# Shaping a nanobody against GrlR

The target is the negative regulator GrlR from Enterobacterales.

Target sequence: MKDGIYRVTFDSNQNDYGFGIVTVRNGSINGGDHTCYYQGVFVGDKVDLRVVTYNKNNTSVFGDLDKFNLDLSFREMPGGAVFDGCVSGRSDLKLKGSMHFLDDAV

Starting nanobody (VHH): DVQLQESGGGLVQAGGSLRLSCAASGSISDFYVVGWWRQAPGKEREFVARIIQFLLTKLADSVKGRFTISIDSAENTLALQMNRLKPEDTAVYYCFADNYGKYWGQGTQVTVSS

The two are predicted to dock like this:
Amino acid sequence: MKDGIYRVTFDSNQNDYGFGIVTVRNGSINGGDHTCYYQGVFVGDKVDLRVVTYNKNNTSVFGDLDKFNLDLSFREMPGGAVFDGCVSGRSDLKLKGSMHFLDDAV
Amino acid sequence: DVQLQESGGGLVQAGGSLRLSCAASGSISDFYVVGWWRQAPGKEREFVARIIQFLLTKLADSVKGRFTISIDSAENTLALQMNRLKPEDTAVYYCFADNYGKYWGQGTQVTVSS
């Protein structure tokens, strides 16, 4: 995964969506949106992404889950990547999306 | 201050087609999410279709296979192609956009006669 700043967009199977920003650096991925922040490390093409709601006026794309992990698989594409997966321990809660390269980090 | 303007509504016989368009005061492709919702009399507004940043197109189950959502970059419009229309599709159709703020058009009436 190329280091840099990425725009992310995602859609859940709970008919909710989100968009935010992440930074990829040295095999780590960190970022957030206006509701949650995310932290993870790539192991190959996979990430166990920690997601935490910081804005208590909003809910995540999975409703009442304020803190959860996502088991994500990434596939690189020109200009970024696509990803899909589920909430850890909840294979019925699915998410898919993409990331698009914006710029280098400083 | 985003302005959304729908067009293309009207009266059509069951089995027919309509194409709705939505123009925005800025570039429609700059929104993270664009889409269509509809509201029949006495019912809550319901989701019809959306595009998330040229990535994910989603349609409601009730319209899958009949409706298509697209962005026309040359015309700077969001379109909804509605085929094989049914009386149950009768509603006011609203253009929707989201870019850290949710915006709705004023709506266009679609009436499907049997």
């Amino acid at each position: 995964m190329k280091d840099g700043i990425y725009r992310v967009t995602f859609d859940s199977n709970q008919n909710d969506y989100g968009f935010g920003i992440v930074t990829v650096r040295n095999g780590s991925i960190n970022g957030g949106d206006h509701t949650c922040y995310y932290q993870g490390v790539f192991v190959g093409d996979k990430v166990d992404l920690r997601v935490v709601t910081y804005n208590k006026n909003n809910t995540s794309v999975f409703g009442d889950l304020d803190k959860f992990n996502l088991d994500l698989s990434f596939r690189e594409m020109p200009g970024g990547a696509v990803f899909d997966g589920c909430v850890s321990g909840r294979s019925d809660l699915k998410l898919k999306g993409s990331m698009h390269f914006l710029d280098d980090a400083v | 201050d985003v302005q959304l303007q729908e067009s293309g509504g009207g009266l059509v016989q069951a089995g027919g087609s309509l194409r709705l368009s939505c123009a925005a005061s800025g570039s429609i492709s700059d929104f993270y999410v664009v889409g269509w919702w509809r509201q029949a009399p006495g019912k809550e507004r319901e989701f019809v279709a959306r595009i998330i940043q040229f990535l994910l197109t989603k349609l409601a189950d009730s319209v899958k296979g009949r409706f298509t959502i697209s962005i026309d970059s040359a015309e700077n419009t969001l379109a909804l192609q509605m085929n094989r229309l049914k009386p149950e599709d009768t509603a006011v159709y609203y253009c929707f956009a989201d870019n850290y703020g949710k915006y709705w058009g004023q709506g266009t009436q679609v009436t499907v006669s049997s």

The site lies mostly on the target's strands, at R7, T9 to S12, N15 to Y17, F19, V82, K96 to S98 and H100, with M77 in a loop. Numbering runs sequentially along each chain, without an antibody numbering scheme.

All structures and binding effects described here are computed predictions, not laboratory measurements. Every swap is made in the nanobody, and each variant is compared with the best design so far, called the reference. The first reference is the starting nanobody, which cannot be placed on the target with confidence.

## 1. Y100R

This swap replaces an aromatic ring in CDR3 with a long, positive side chain. What Y100 touches is unknown while the binding position is unsettled.

The variant ranks worse, and its placement is also uncertain. The ring may offer a packing surface that arginine lacks, but there are no reliable contacts to confirm this.

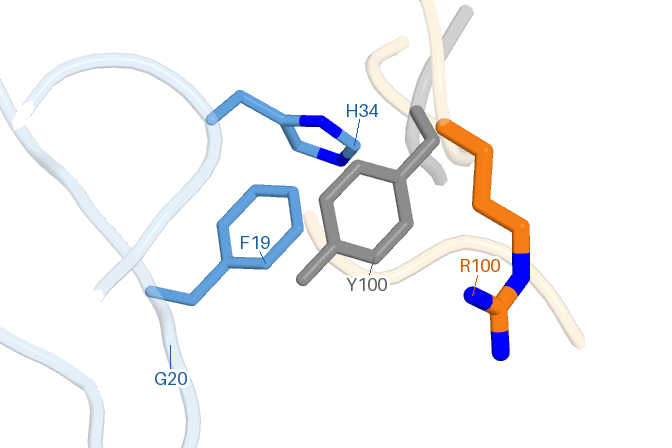
Y100R near target F19, G20 and H34, with the old side chain in gray, the new one in orange and target residues in blue. The close-ups each come from a single predicted structure, whose polar contacts are dashed; the text follows the consensus of the predictions, so the two can differ.

## 2. F96Y

Tyrosine adds a hydroxyl to the ring of the nanobody's F96, a CDR3 residue with no established partners.

Predicted affinity falls. The complex remains ill defined, so we can only guess that the hydroxyl is hard to accommodate.

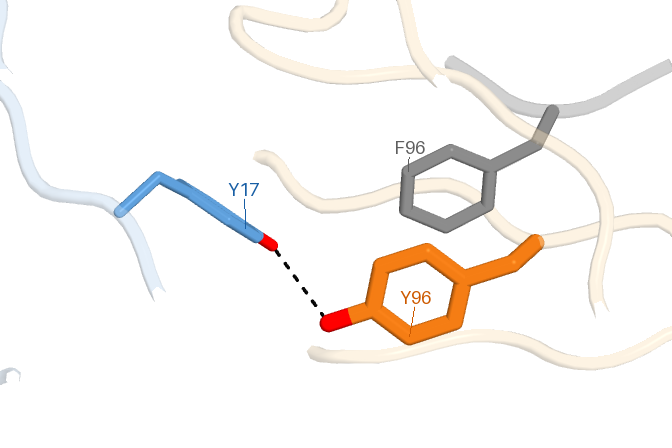
The F96Y swap beside target Y17.

## 3. Y32F

Here a hydroxyl is removed from Y32 in CDR1, whose contacts are likewise unknown.

The swap is predicted to be harmless but brings no gain, so the reference stays. The nanobody still has no settled position, and the hydroxyl seems to matter little in this setting.

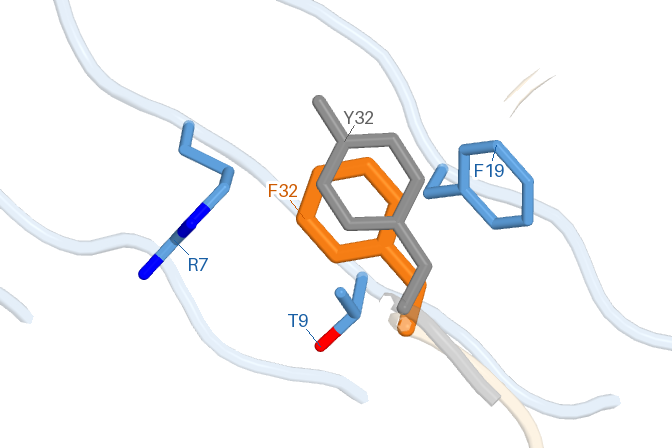
Y32F with target R7, T9 and F19.

## 4. D98M

An acid in CDR3 gives way to flexible, nonpolar methionine. No contacts can be assigned to D98 in the reference.

This variant is a poorer predicted binder, again without a trustworthy placement. The carboxylate may make a polar interaction that methionine cannot reproduce.

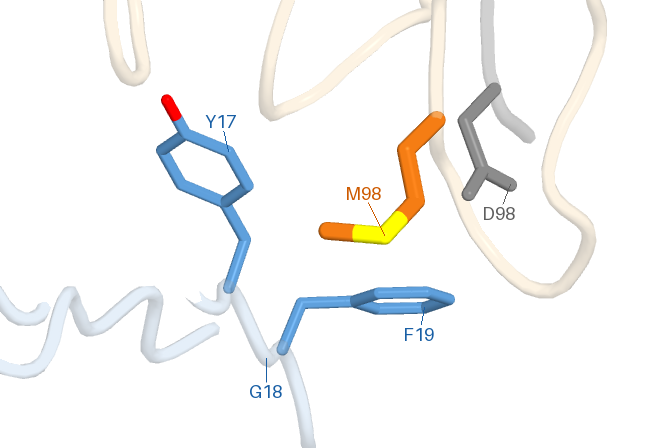
D98M alongside target Y17, G18 and F19.

## 5. Y32K

Back in CDR1, Y32, still without known partners, becomes a positively charged lysine.

Predicted affinity is lower, and the binding position stays unresolved. Since phenylalanine is tolerated here, the likely problem is the loss of the ring, the added charge, or both.

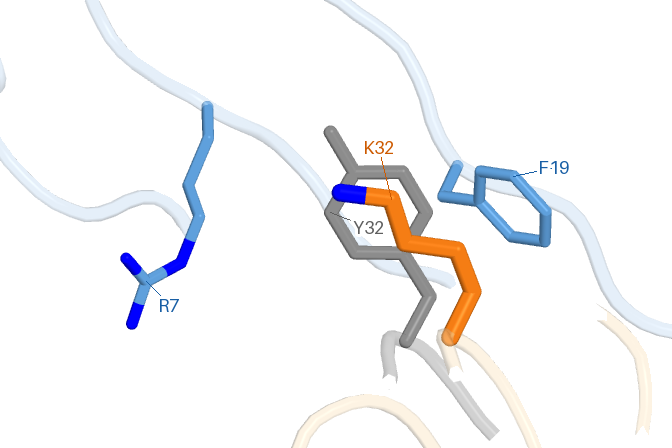
Y32K near target R7 and F19.

## 6. Q53D

In CDR2, a neutral glutamine with no assignable contacts becomes a shorter, negative aspartate.

The variant ranks better and becomes the reference. The nanobody now has a well-defined position. D53 forms a salt bridge with target R7, hydrogen-bonds to target T9 and S98, and rests against that serine. A carboxylate suits a positive charge flanked by hydroxyls, and this match probably anchors the loop.

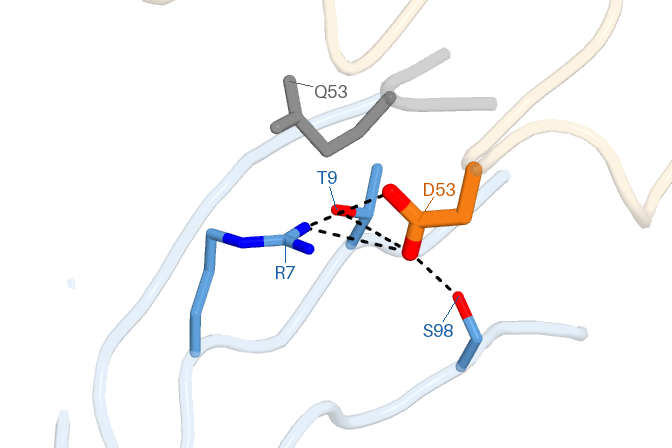
Q53D with target R7, T9 and S98.

## 7. Y100E and K102H

Two CDR3 swaps come together, one adding an acid and the other replacing lysine with histidine. In the reference, Y100 lies against target F19, while K102 only grazes target Y17.

Predicted affinity falls sharply, and the placement becomes uncertain again. Losing the ring against target F19 is a plausible cause, consistent with Y100R, but the effects of the two swaps cannot be separated.

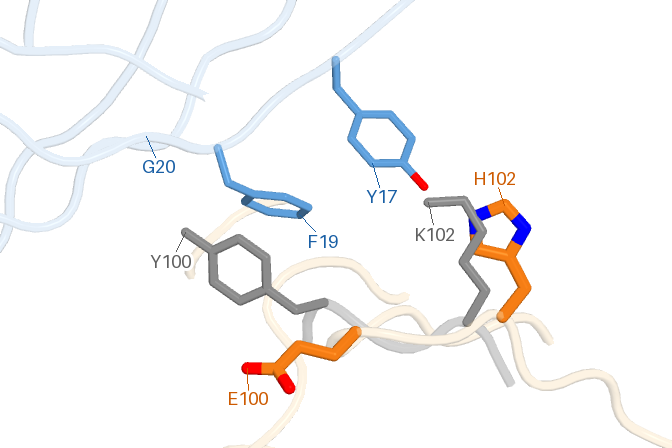
Y100E and K102H near target Y17, F19 and G20.

## 8. R50Y

R50 in CDR2 makes a salt bridge with target D11 and leans on target Y17. Tyrosine trades its charge for a ring and a hydroxyl.

The swap is predicted to be helpful, and Y50 joins D53 in the reference. It hydrogen-bonds to target D11 and packs against both that residue and target Y17, although the backbone of nanobody T57 loses a hydrogen bond to target K96. The nanobody's K58 also pairs with target D11, so a second positive charge may be unnecessary in this background.

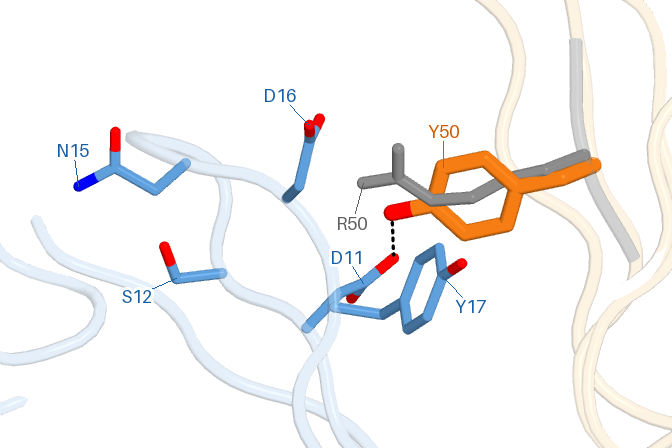
R50Y among target D11, S12, N15, D16 and Y17.

## 9. V33P

V33 in CDR1 sits against the rings of target Y17 and F19. Proline is similarly small and nonpolar, but its side chain closes onto the backbone.

The result is a much poorer predicted binder with no dependable placement. Proline restricts backbone angles and removes an amide hydrogen, which may distort the segment facing those rings.

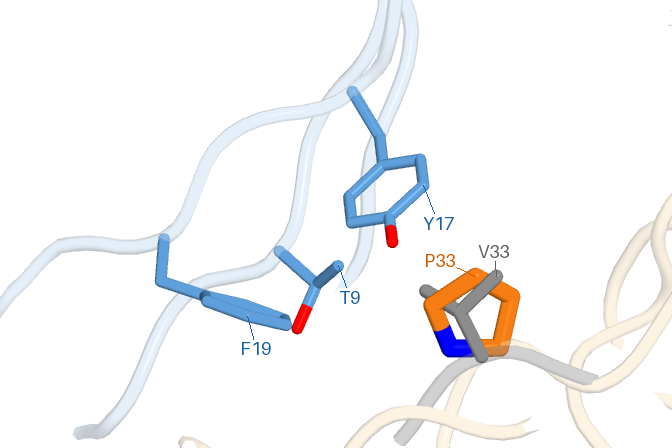
V33P laid onto the reference's pose, with target T9, Y17 and F19.

## 10. T57D

T57 in CDR2 makes only glancing contact with target K96. The swap puts a negative charge near that lysine.

The variant ranks far worse. D57 also just brushes the lysine and forms no salt bridge, so the contacts do not explain the drop. Having an opposite charge nearby does not guarantee a pairing.

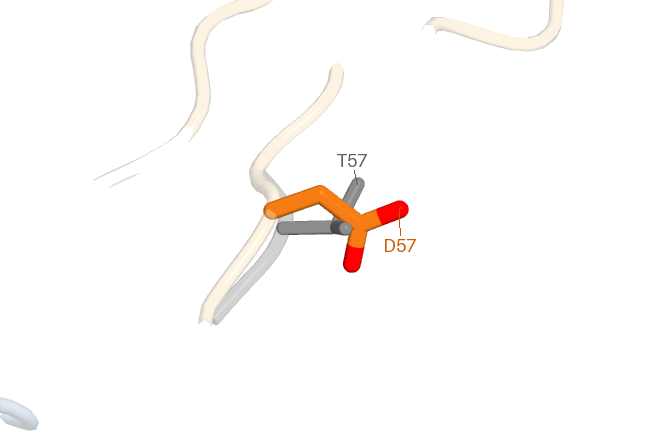
The T57D swap, with no target residue close enough to draw.

## 11. D98P

In the reference, CDR3 residue D98 hydrogen-bonds to target Y17 and nestles against both it and target F19. Here it becomes proline.

Predicted affinity is much lower, and the model can no longer position the nanobody reliably. Neither proline nor methionine can reproduce the carboxylate's hydrogen bonding, which may explain both results. Proline could also strain the loop.

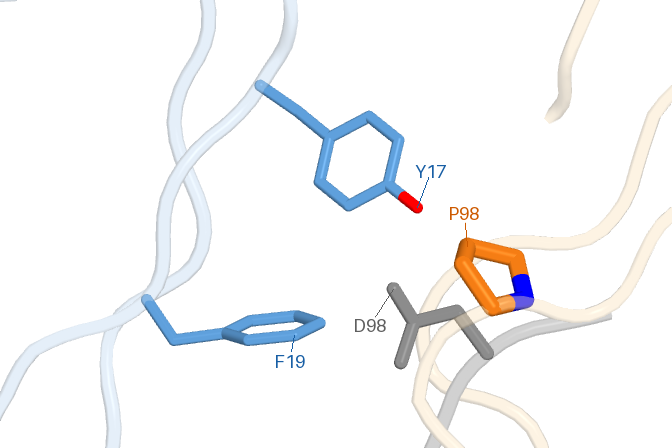
D98P superimposed on the reference's pose, beside target Y17 and F19.

## 12. I52L and L56Q

Both swaps are in CDR2. I52, which packs against target T9 and D11, becomes its isomer leucine. L56, which covers target K96 and G97, becomes polar glutamine.

Together they are predicted to be very harmful. L52 keeps the old partners and adds target F10, while Q56 trades packing for a hydrogen bond to target K96. Nanobody D53 gains packing on target T9 but loses its hold on target S98 and its packing on target H100. Nanobody Y100 gains a hydrogen bond to the backbone of target F19.

The interface appears to shift at the expense of the D53 anchor, though neither swap alone can be blamed.

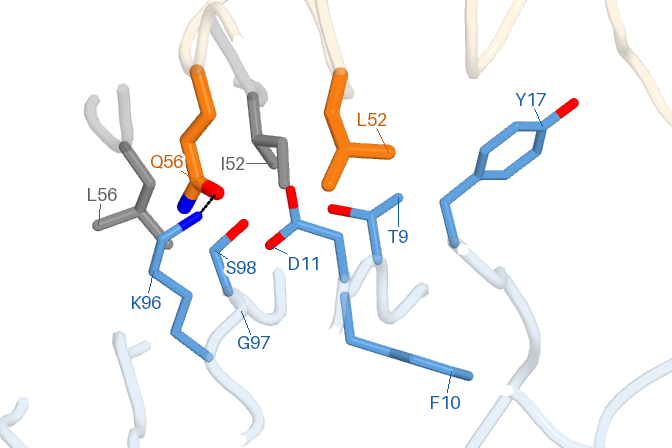
I52L and L56Q with target T9, F10, D11, Y17, K96, G97 and S98.

## 13. I52T

Now I52 changes alone, giving up the side chain that touches target T9 and D11 for smaller, more polar threonine.

Predicted affinity falls steeply. T52 retains only target T9, and nanobody D53 again loses its hydrogen bond and packing with target S98. Nanobody Y100 picks up target H34 and a hydrogen bond to the backbone of target F19, evidently without making up the loss. Isoleucine's bulk and shape may help hold the neighboring D53 in place.

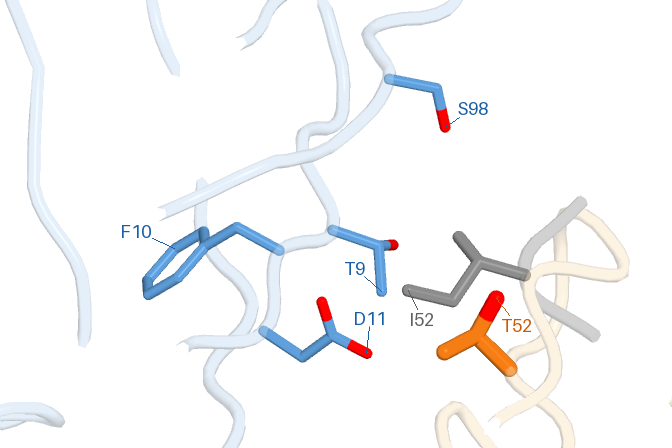
I52T near target T9, F10, D11 and S98.

## 14. K58S and F96M

K58 in CDR2 forms a salt bridge with target D11 and hydrogen-bonds to the backbone of target S12 and N15. It becomes a short serine. In CDR3, F96, which rests on target Y17, becomes methionine.

The pair gives a better predicted binder, and both swaps are carried forward. S58 hydrogen-bonds to target D11 and K96, while M96 keeps the contact with target Y17. A hydroxyl can link an acid and a lysine without repelling either, and methionine may mold itself to the ring. Either swap, or both, could account for the gain.

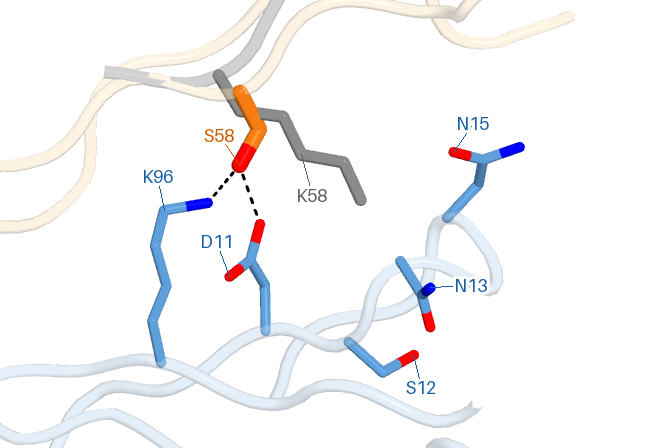
The K58S swap with target D11, S12, N13, N15 and K96.

## 15. D53Y

In CDR2, D53 now pairs with target R7, hydrogen-bonds to target T9, S98 and H100, and packs against the last two. Tyrosine substitutes a large, neutral ring.

This variant ranks far worse and lacks a convincing placement. Tyrosine cannot form the salt bridge and is probably too bulky for this polar cluster. Glutamine, also neutral, leaves the position unsettled too.

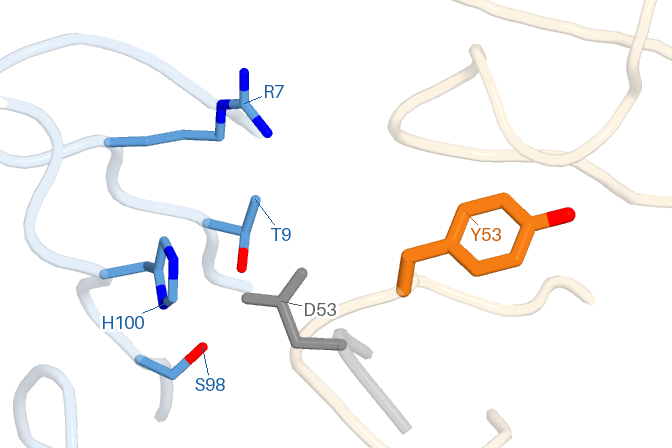
D53Y among target R7, T9, S98 and H100.

## 16. Y50R

Y50 hydrogen-bonds to target D11 and packs against it and target Y17. This swap restores the original CDR2 arginine, now alongside S58 and M96.

Predicted affinity rises, making this the new reference. R50 regains the salt bridge with target D11, hydrogen-bonds to the backbone of target D16, and lies against target D11, D16 and Y17. Nanobody D53 gives up its packing on target H100.

The preference at position 50 has therefore reversed. With K58 gone, arginine may no longer compete with a neighboring positive charge for the same acid, although M96 could also contribute.

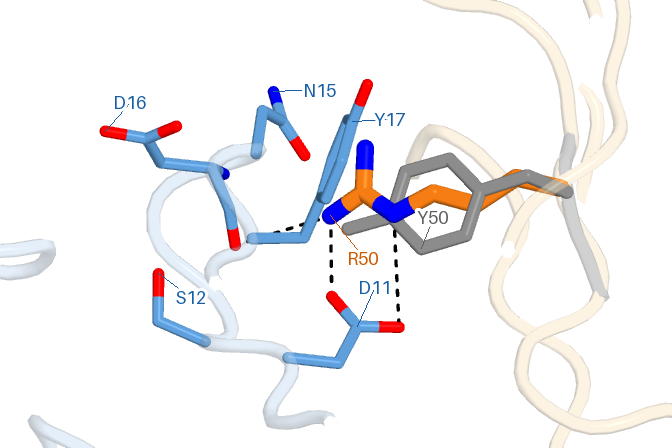
Y50R with target D11, S12, N15, D16 and Y17.

## 17. I52E

In the current reference, CDR2 residue I52 presses against target T9 and F10. Glutamate brings a negative charge to that spot.

The swap is predicted to be severely harmful, and confidence in the placement is lost. The acid would sit near both target D11 and nanobody D53, inviting repulsion. As with threonine, losing isoleucine's nonpolar shape probably matters too.

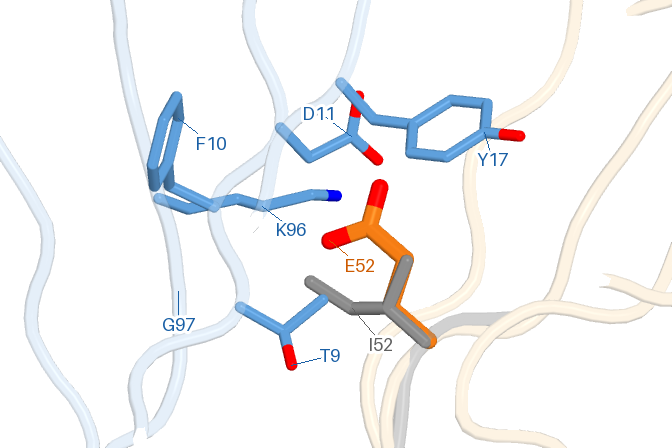
I52E laid onto the reference's pose, with target T9, F10, D11, Y17, K96 and G97.

## 18. D53Y

Tyrosine is tried at position 53 again, this time with R50 present. D53 still makes its salt bridge to target R7 and hydrogen bonds to target T9, S98 and H100, and packs against the serine.

Predicted affinity is far lower, and the nanobody has no clear position. The need for a compact acid here seems to hold with either residue at position 50.

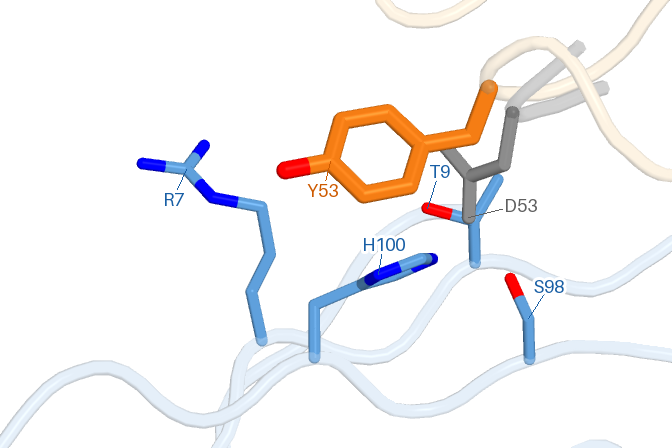
D53Y in the R50 background, near target R7, T9, S98 and H100.

## The resulting design

The best design is variant 16, which carries Q53D, K58S and F96M, with position 50 back at arginine. It ranks far better than the starting nanobody, and its interface is predicted with confidence.

Final sequence: DVQLQESGGGLVQAGGSLRLSCAASGSISDFYVVGWWRQAPGKEREFVARIIDFLLTSLADSVKGRFTISIDSAENTLALQMNRLKPEDTAVYYCMADNYGKYWGQGTQVTVSS

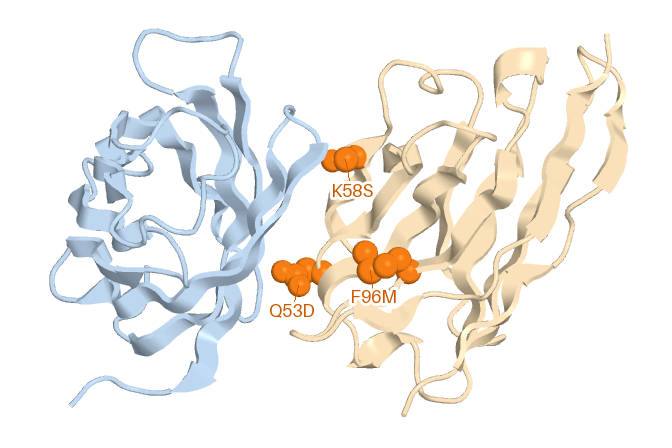
The whole final complex, with the target in pale blue, the nanobody in pale orange and the side chains that differ from the start as orange spheres.

## What this target wants from a binder

The predictions favor a CDR2 that matches the target's charges. Position 53 needs a small acid facing target R7, T9, S98 and H100. Position 52 prefers nonpolar isoleucine over target T9 and F10. Target D11 is best served by arginine at 50 in a design that also has serine at 58 and methionine at 96, whereas tyrosine is preferred at 50 alongside K58 and F96. Nanobody L56, the T57 backbone and S58 meet target K96.

The predictions also favor keeping target Y17 and F19 covered. Nanobody V33, M96 and Y100 supply nonpolar packing, D98 adds a hydrogen bond to target Y17, and an aromatic ring at 32 lies against target R7 and F19. Framework W37 and F47 touch target Y17 and N15 respectively, and nanobody L55 reaches target M77, though none of these three is varied.

The predictions argue against proline at 33 or 98, methionine at 98, tyrosine at 53 or 96, threonine or glutamate at 52, aspartate at 57, and a positive side chain replacing the ring at 32 or 100. They also disfavor the pairs Y100E with K102H and I52L with L56Q.